Student: The target is the cyclin-dependent kinases regulatory subunit from Tremellomycetes.

Target sequence: MSKKTFTAEERRRAIEQFSPKIFYSDRYSDDEWEYRHVILPKQLWKFVPSGVLPEETWRSLGIRQSPGWEMYMRHGPEPHVLLFRRPKDYDLLNPPLSSGARAARRANLQQQLQAQQAH

Starting minibinder: MLKELKKFQKKHPEVVVTLIILAGGFSGSQNKFGAKSLEDMIKEYVKKEGVEKIMKKFKKKISKETYDELEKFLKKIEKEINQ

The two are predicted to dock like this:
Amino acid sequence: MSKKTFTAEERRRAIEQFSPKIFYSDRYSDDEWEYRHVILPKQLWKFVPSGVLPEETWRSLGIRQSPGWEMYMRHGPEPHVLLFRRPKDYDLLNPPLSSGARAARRANLQQQLQAQQAH
Amino acid sequence: MLKELKKFQKKHPEVVVTLIILAGGFSGSQNKFGAKSLEDMIKEYVKKEGVEKIMKKFKKKISKETYDELEKFLKKIEKEINQ
């Protein structure tokens, strides 16, 4: 049973102040998924709702990570450790900042913008 | 060994998460832009720390049954490393 013991302004200010202290692990994988865990600083713990959080909710806590990540589990012994995964083929479609993949992604985005403007 | 990891992960997901967190804090960096496999992270952790030291972190933190199963699993990993 959780109690709300803070105002929206208190939450906003804490997130502004302490979101830079959020720890993002390196990625790790199995044959289907990429994973990452995120550790929230102590000052943000009271603002974390219970359970597995939807994307809008965990982003509202100040977590900044690329698209495609979904929270899939809460670490029970340490509930401030949030566990994320995304499909392993995600990087093939949205490659990181390598020069070749970046050029292909930029060309794709340009084509999408042109298609939108053709309306 | 991937089969053994998946079997243990299904039965004890919270234990595997704890192992990954401990191993991730131990591991330096990922290879280029690729993610390290769960199996490789656990093997590296076992190789560097040893089963006994890892088990010490779980003593009195999990049930005796889970503790014994974890030790058995880590010893299988250790045996594979030595092959």

Tutor: All structures and changes in binding here are a computational model's predictions, not measurements.

Student: The first candidate carries Q30W and F33E, at binder loop positions with no steady target contact. What happens?

Tutor: Predicted binding is about the same, so the starting design remains the parent sequence. Trp30 rests against target Ser25, Asp26, Tyr28 and His37, and binder Thr18 gains a hydrogen bond to target His75, while Glu33 finds no partner. The added contacts don't explain the flat result.

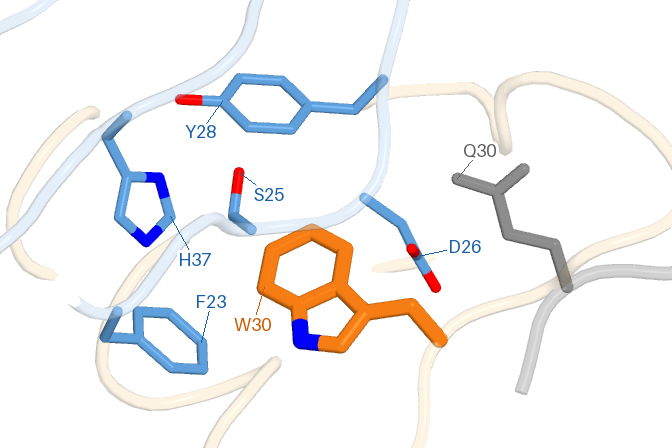
Q30W beside target Ser25, Asp26, Tyr28 and His37, with the old side chain gray, the new one orange and target residues blue. Each close-up shows one of several predicted models, with close polar atoms joined by dashes; the discussion ignores those that don't recur across predictions.

Student: What about P13R with M41E? Binder Pro13 grazes target Met73, and binder Met41 lies against target Tyr28.

Tutor: Predicted binding is weaker, and the model cannot place the binder reliably. Both mutations put charges beside largely nonpolar side chains, which may be costly, but either could be responsible.

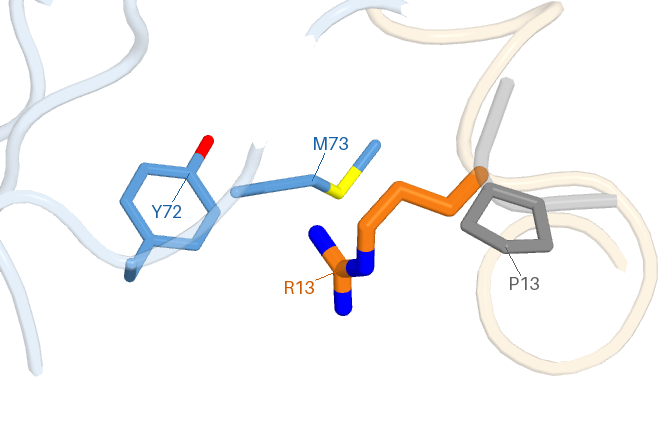
P13R with target Tyr72 and Met73.

Student: Binder Lys6 forms a salt bridge with target Asp31. Suppose K6Q comes with M41V, next to target Tyr28?

Tutor: There is little change in predicted binding, and neither is kept. Gln6 hydrogen-bonds to Asp31, while the shorter Val41 hardly reaches Tyr28. Binder Ala35 loses its packing against target Arg27 and Tyr28, but binder Gln9 gains a hydrogen bond to target Tyr35, so gains and losses may cancel.

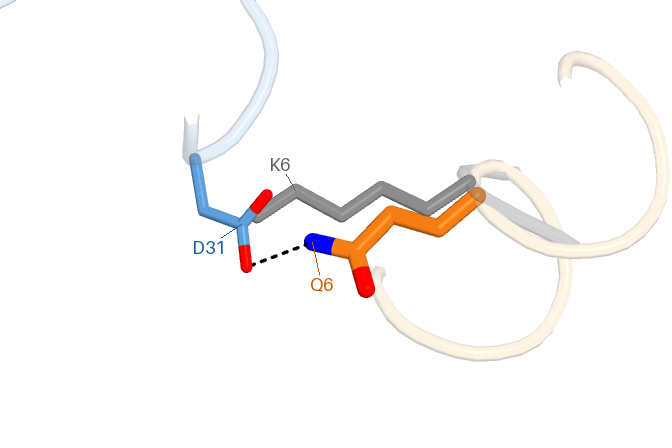
K6Q with target Asp31.

Student: Next are Q9R and A35V. In the parent sequence, Gln9 has no steady contact, and Ala35 sits in a loop against target Arg27 and Tyr28.

Tutor: Predicted binding is far stronger, and this becomes the parent sequence. From the first helix, Arg9 forms a salt bridge with target Asp30 and a hydrogen bond to target Tyr35. Val35 keeps alanine's partners, and binder Ile21 gains packing against target Val81. Arginine's long, charged side chain can serve two partners at once, and valine offers more nonpolar surface, so both may contribute.

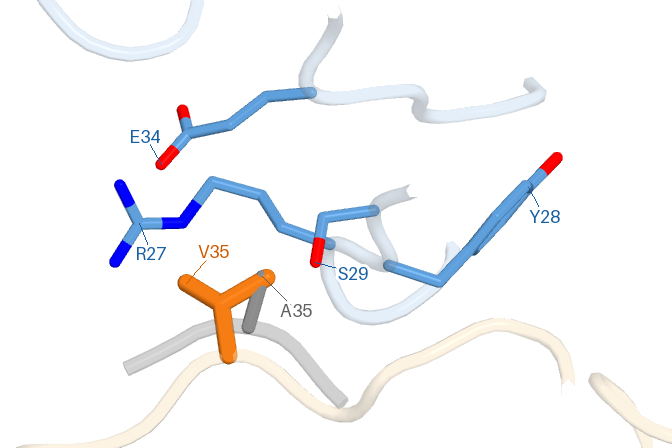
A35V with target Arg27, Tyr28, Ser29 and Glu34.

Student: How do Q30F and L38D fare? Binder Gln30 skims target Asp26. Binder Leu38, in the third helix, presses on target Tyr28 and shares a backbone hydrogen bond with target Ser29.

Tutor: They leave predicted binding far weaker, with no dependable pose. Position 30 has already tolerated a large aromatic residue, so suspicion falls on Asp38, which puts a short, charged side chain where leucine covers a ring.

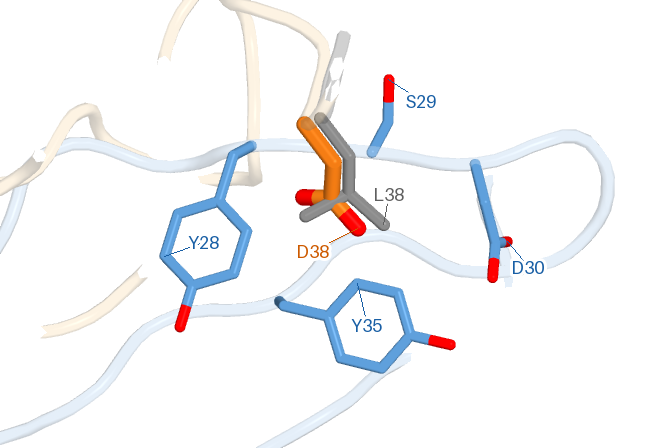
L38D with target Tyr28, Ser29, Asp30 and Tyr35.

Student: And R9V with I21Y? Binder Arg9 holds target Asp30 and Tyr35, while Ile21, in the binder's second helix, meets target His37, His75 and Val81.

Tutor: Predicted binding is much weaker, and the binder's placement is uncertain. Valine cannot reproduce arginine's polar bonds, and tyrosine may be too bulky for isoleucine's site. The two effects can't be separated here.

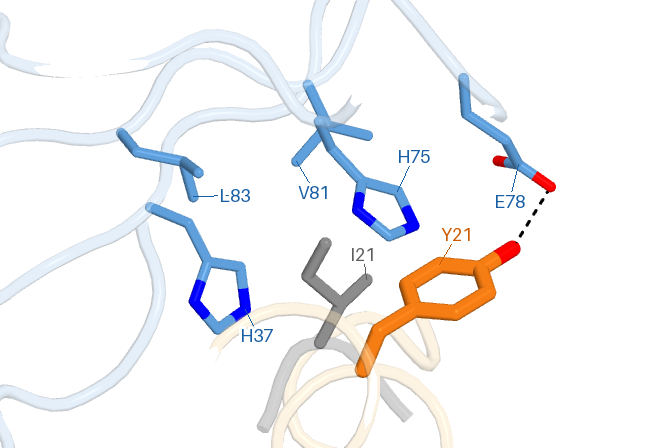
I21Y with target His37, His75, Glu78, Val81 and Leu83.

Student: V35E and L38E change two binder residues that touch target Tyr28, with Val35 also against target Arg27. What follows?

Tutor: Far weaker predicted binding, without a trustworthy pose. Glutamate might seem a good partner for Arg27, but these mutations probably strip nonpolar cover from Tyr28 and add negative charge near the target's acidic Asp30 and Asp31.

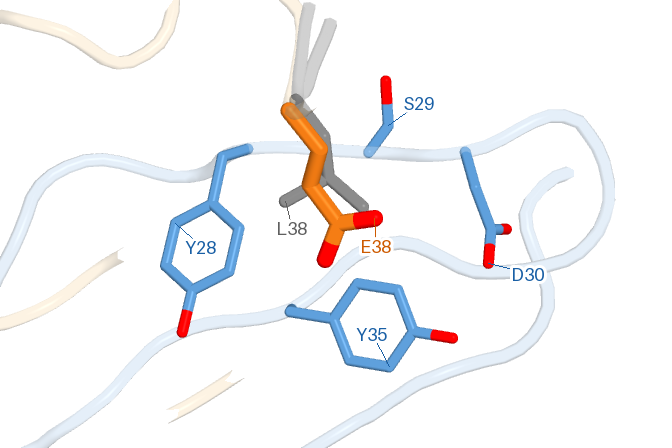
L38E with target Tyr28, Ser29, Asp30 and Tyr35.

Student: What of R9I and I21H? Again the arginine's partners are target Asp30 and Tyr35, and the isoleucine's are target His37, His75 and Val81.

Tutor: Once more predicted binding is far weaker, and no pose is convincing. Isoleucine cannot form a salt bridge, and histidine is more polar than the residue it replaces. Losing Arg9 may be the common cause, though both such candidates also put a ring at position 21.

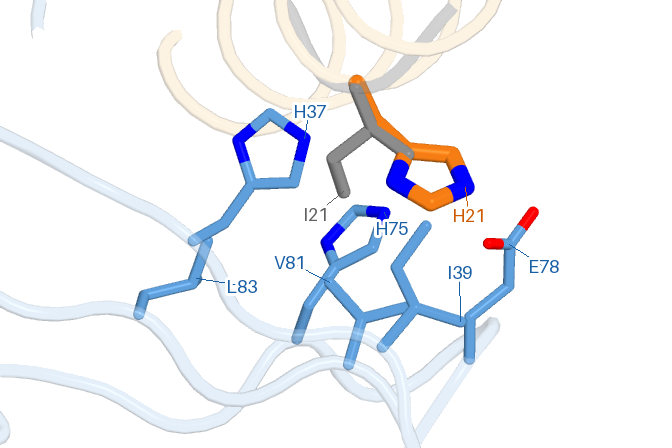
I21H with target His37, Ile39, His75 and Val81.

Student: Now S27N and V35N. Binder Ser27 just brushes target Asp26, and binder Val35 leans on target Arg27 and Tyr28.

Tutor: This pair is predicted to bind more weakly. Binder Asn27 has no steady contact, and Asn35 only grazes target Arg27, Tyr28, Ser29 and Glu34. The backbone of binder Phe33 gains a hydrogen bond to target Asp26, apparently too little to make up for valine's packing.

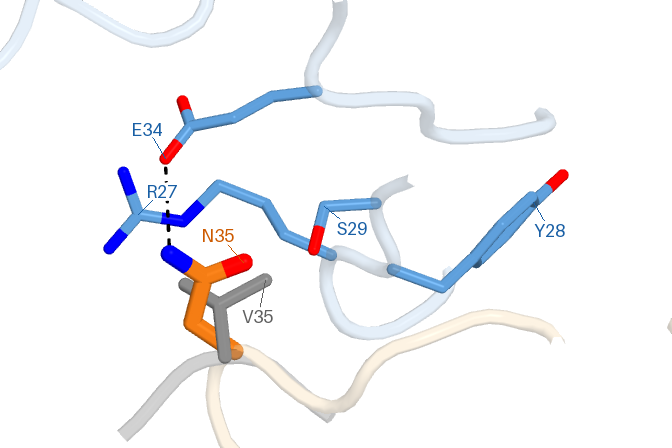
V35N with target Arg27, Tyr28, Ser29 and Glu34.

Student: Binder Val17 nestles among target Met73, His75 and Leu83, and binder Ser37 lightly touches target Ser29. What do V17Y and S37T do?

Tutor: They weaken predicted binding. Tyr17 keeps Met73 and Leu83 but trades His75 for target Tyr72, while Thr37 behaves much like serine. A compact side chain probably fits this patch better than a large ring.

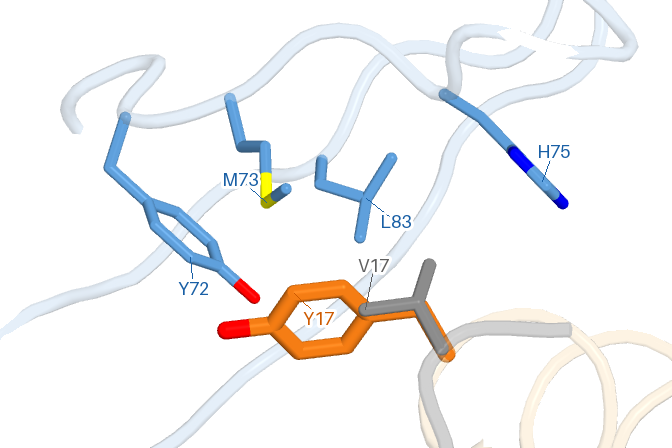
V17Y with target Tyr72, Met73, His75 and Leu83.

Student: How about T18P with V35E? Binder Thr18 hydrogen-bonds to target His75, and Val35 is the loop residue against target Arg27 and Tyr28.

Tutor: Predicted binding falls steeply, and the model settles on no reliable arrangement. Proline lacks threonine's hydroxyl and may distort the second helix. Glu35 may also spoil the loop's packing, though neither mutation is tested alone.

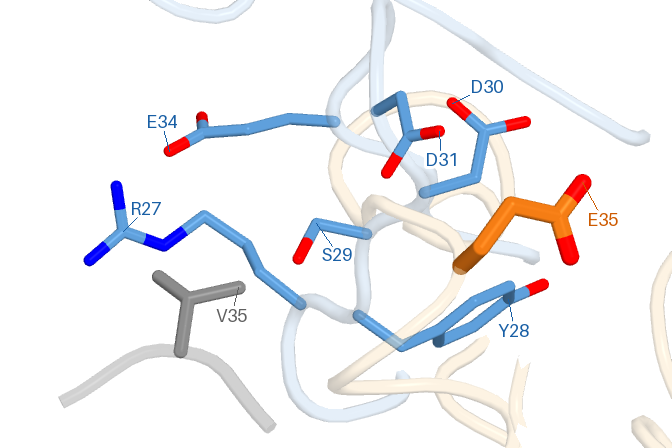
V35E with target Arg27, Tyr28, Asp30, Asp31 and Glu34.

Student: Next come E14D and I21M. In the parent sequence, Glu14 only skims target His75, Gly76 and Pro77, while Ile21 contacts target His37, His75 and Val81.

Tutor: Predicted binding is stronger, making this the new parent sequence. Asp14 hydrogen-bonds to His75 and the backbone of Gly76, and packs against His75 and Pro77. Met21 retains His37 and Val81. Binder Pro13 and Leu38 also gain packing against target Met73 and Ser29, respectively. The shorter acid may let the helix sit closer to the target's loop, though flexible methionine could help too.

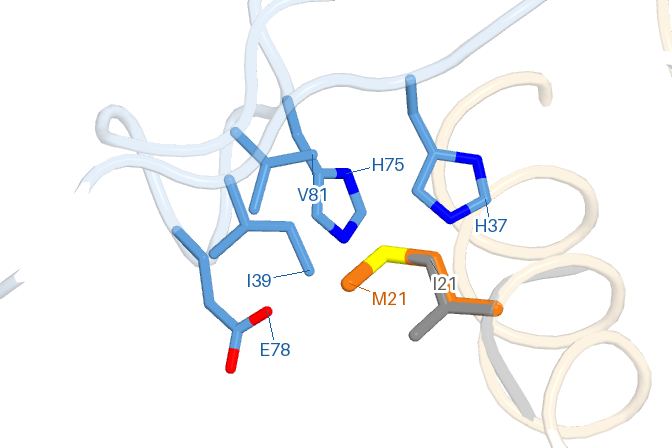
I21M with target His37, Ile39, His75 and Val81.

Student: What happens with S27R and S37Y? These binder serines make only glancing contact, with target Asp26 and Ser29 respectively.

Tutor: The candidate has far weaker predicted binding and no credible pose. Losing such light contacts doesn't explain that. Perhaps one or both positions lack room for a large side chain.

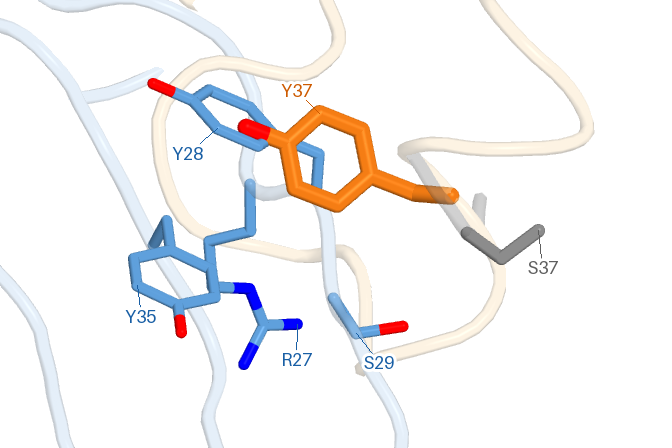
S37Y with target Arg27, Tyr28, Ser29 and Tyr35.

Student: And R9L with D14E? Binder Arg9 bonds to target Asp30 and Tyr35 and also lies against that tyrosine. Binder Asp14 engages target His75, Gly76 and Pro77.

Tutor: Binding is predicted to be much weaker, with the pose unresolved. Glu14 is compatible with a defined pose in earlier designs, so leucine's inability to replace arginine's polar bonds is the likelier main cause.

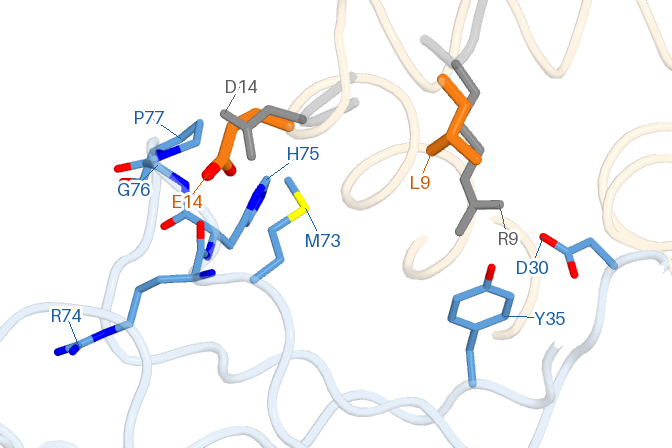
D14E and R9L with target Asp30, Tyr35, His75, Gly76 and Pro77.

Student: Suppose D14E comes with S37F instead, changing the aspartate at the target's His75 loop and the serine that brushes target Ser29?

Tutor: Even with binder Arg9 present, predicted binding is far weaker, and no pose is reliable. The longer acid may disturb aspartate's hydrogen bonds. This is also another aromatic residue at binder position 37 accompanying a large loss, which suggests crowding without proving it.

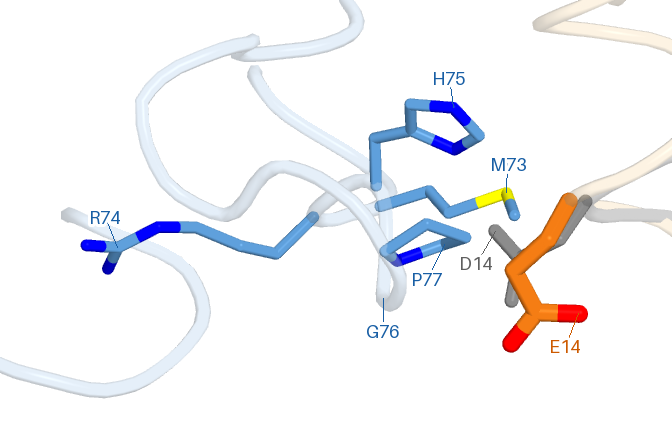
D14E with target Met73, His75, Gly76 and Pro77.

Student: Binder Met21 rests on target His37 and Val81, and binder Val35 on target Arg27 and Tyr28. What about M21R and V35L?

Tutor: Predicted binding comes out weaker. Arg21 keeps Val81 and forms a salt bridge with target Glu78, but leaves His37. Leu35 touches target Arg27, Ser29 and Glu34 while losing Tyr28, and binder Asp14 loses its bond to target Gly76. The new charge pair seemingly cannot repay those losses.

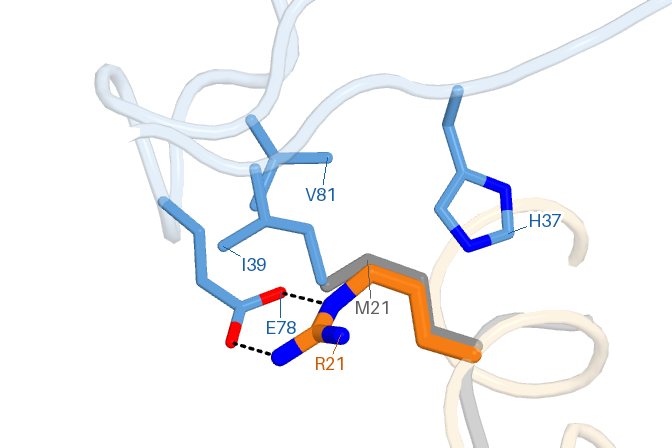
M21R with target His37, Ile39, Glu78 and Val81.

Student: Then R9E and V17S. The arginine pairs with target Asp30 and Tyr35, and the valine sits against target Met73, His75 and Leu83.

Tutor: Here predicted binding is far weaker, and the binder has no clear placement. Glu9 would be expected to repel Asp30, while small, polar serine would cover the nonpolar patch poorly. Either could account for the loss.

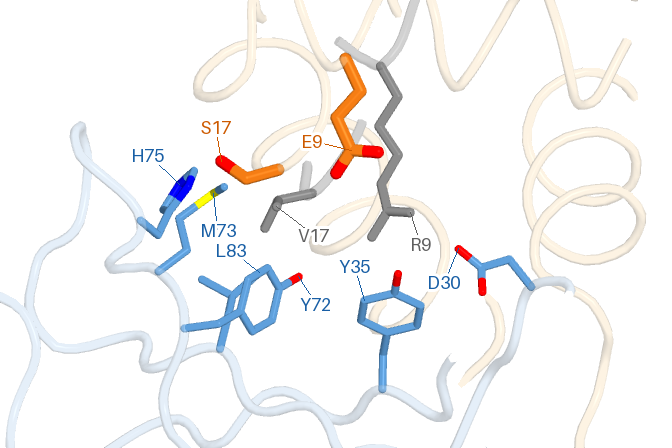
V17S and R9E with target Asp30, Tyr35, Met73, His75 and Leu83.

Student: What do G25A and L38M give? Gly25, in the binder's second helix, has no steady contact. Binder Leu38 lies against target Tyr28 and Ser29, with a backbone hydrogen bond to the latter.

Tutor: Stronger predicted binding, so both enter the parent sequence. Met38 keeps the backbone bond and now packs against target Tyr28 and Tyr35, plausibly because its flexible chain can reach both rings. Ala25 has no steady contact either, but may stabilize the helix, so the credit remains unassigned.

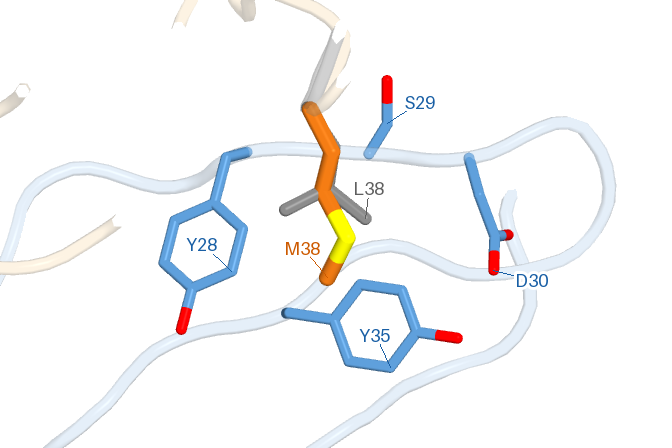
L38M with target Tyr28, Ser29, Asp30 and Tyr35.

Student: How about Q30K and I77V? Binder Gln30 grazes target Asp26, and Ile77, in the binder's fifth helix, has no steady target contact.

Tutor: Predicted binding is essentially unchanged, and the parent sequence stays. Neither new residue holds a contact. Lysine could in principle pair with Asp26, but on this loop it may simply remain in solvent.

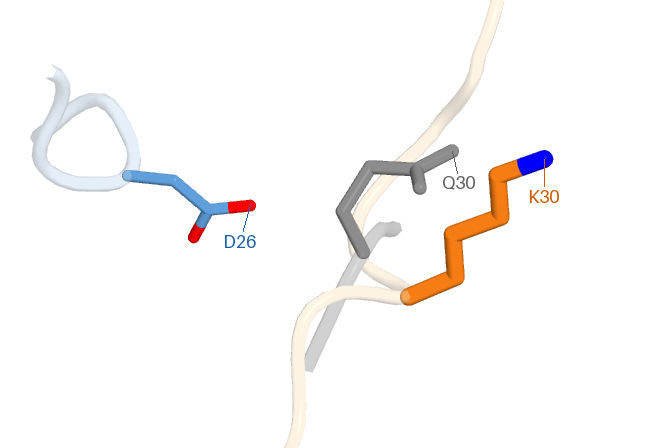
Q30K with target Asp26.

Student: Which design is best overall?

Tutor: The one carrying Q9R, E14D, I21M, G25A, A35V and L38M. Its predicted binding is far stronger than the starting design's, and its interface is modelled with confidence.

Final sequence: MLKELKKFRKKHPDVVVTLIMLAGAFSGSQNKFGVKSMEDMIKEYVKKEGVEKIMKKFKKKISKETYDELEKFLKKIEKEINQ

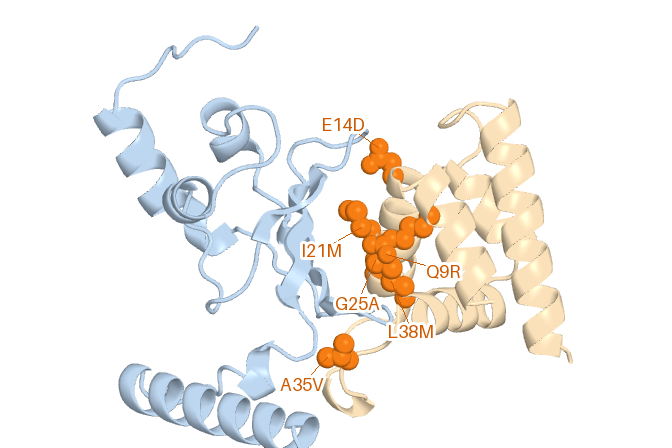
The whole final complex, with the target pale blue, the binder pale orange and side chains that differ from the start as orange spheres.

Student: So what does this target want from a binder?

Tutor: The predictions favor positive charge facing target Asp30 and Asp31, especially binder Arg9, which also bonds to target Tyr35. Binder Lys6 seems more replaceable. Along the second helix, they favor short, acidic Asp14 and hydrogen-bonding Thr18 at target His75, compact Pro13 and Val17 at target Met73, and nonpolar Met21 at target His37 and Val81. Target Tyr28 is best surrounded by nonpolar side chains, here binder Ile20, Val35, Met38 and Met41, while the backbones of binder Lys36 and Met38 bond to target Ser29.

They disfavor replacing binder Arg9, putting acids at binder positions 35, 38 or 41, aromatic rings at 17, 21 or 37, or proline at 18. Because the mutations come in pairs, each of these single-position preferences is an inference.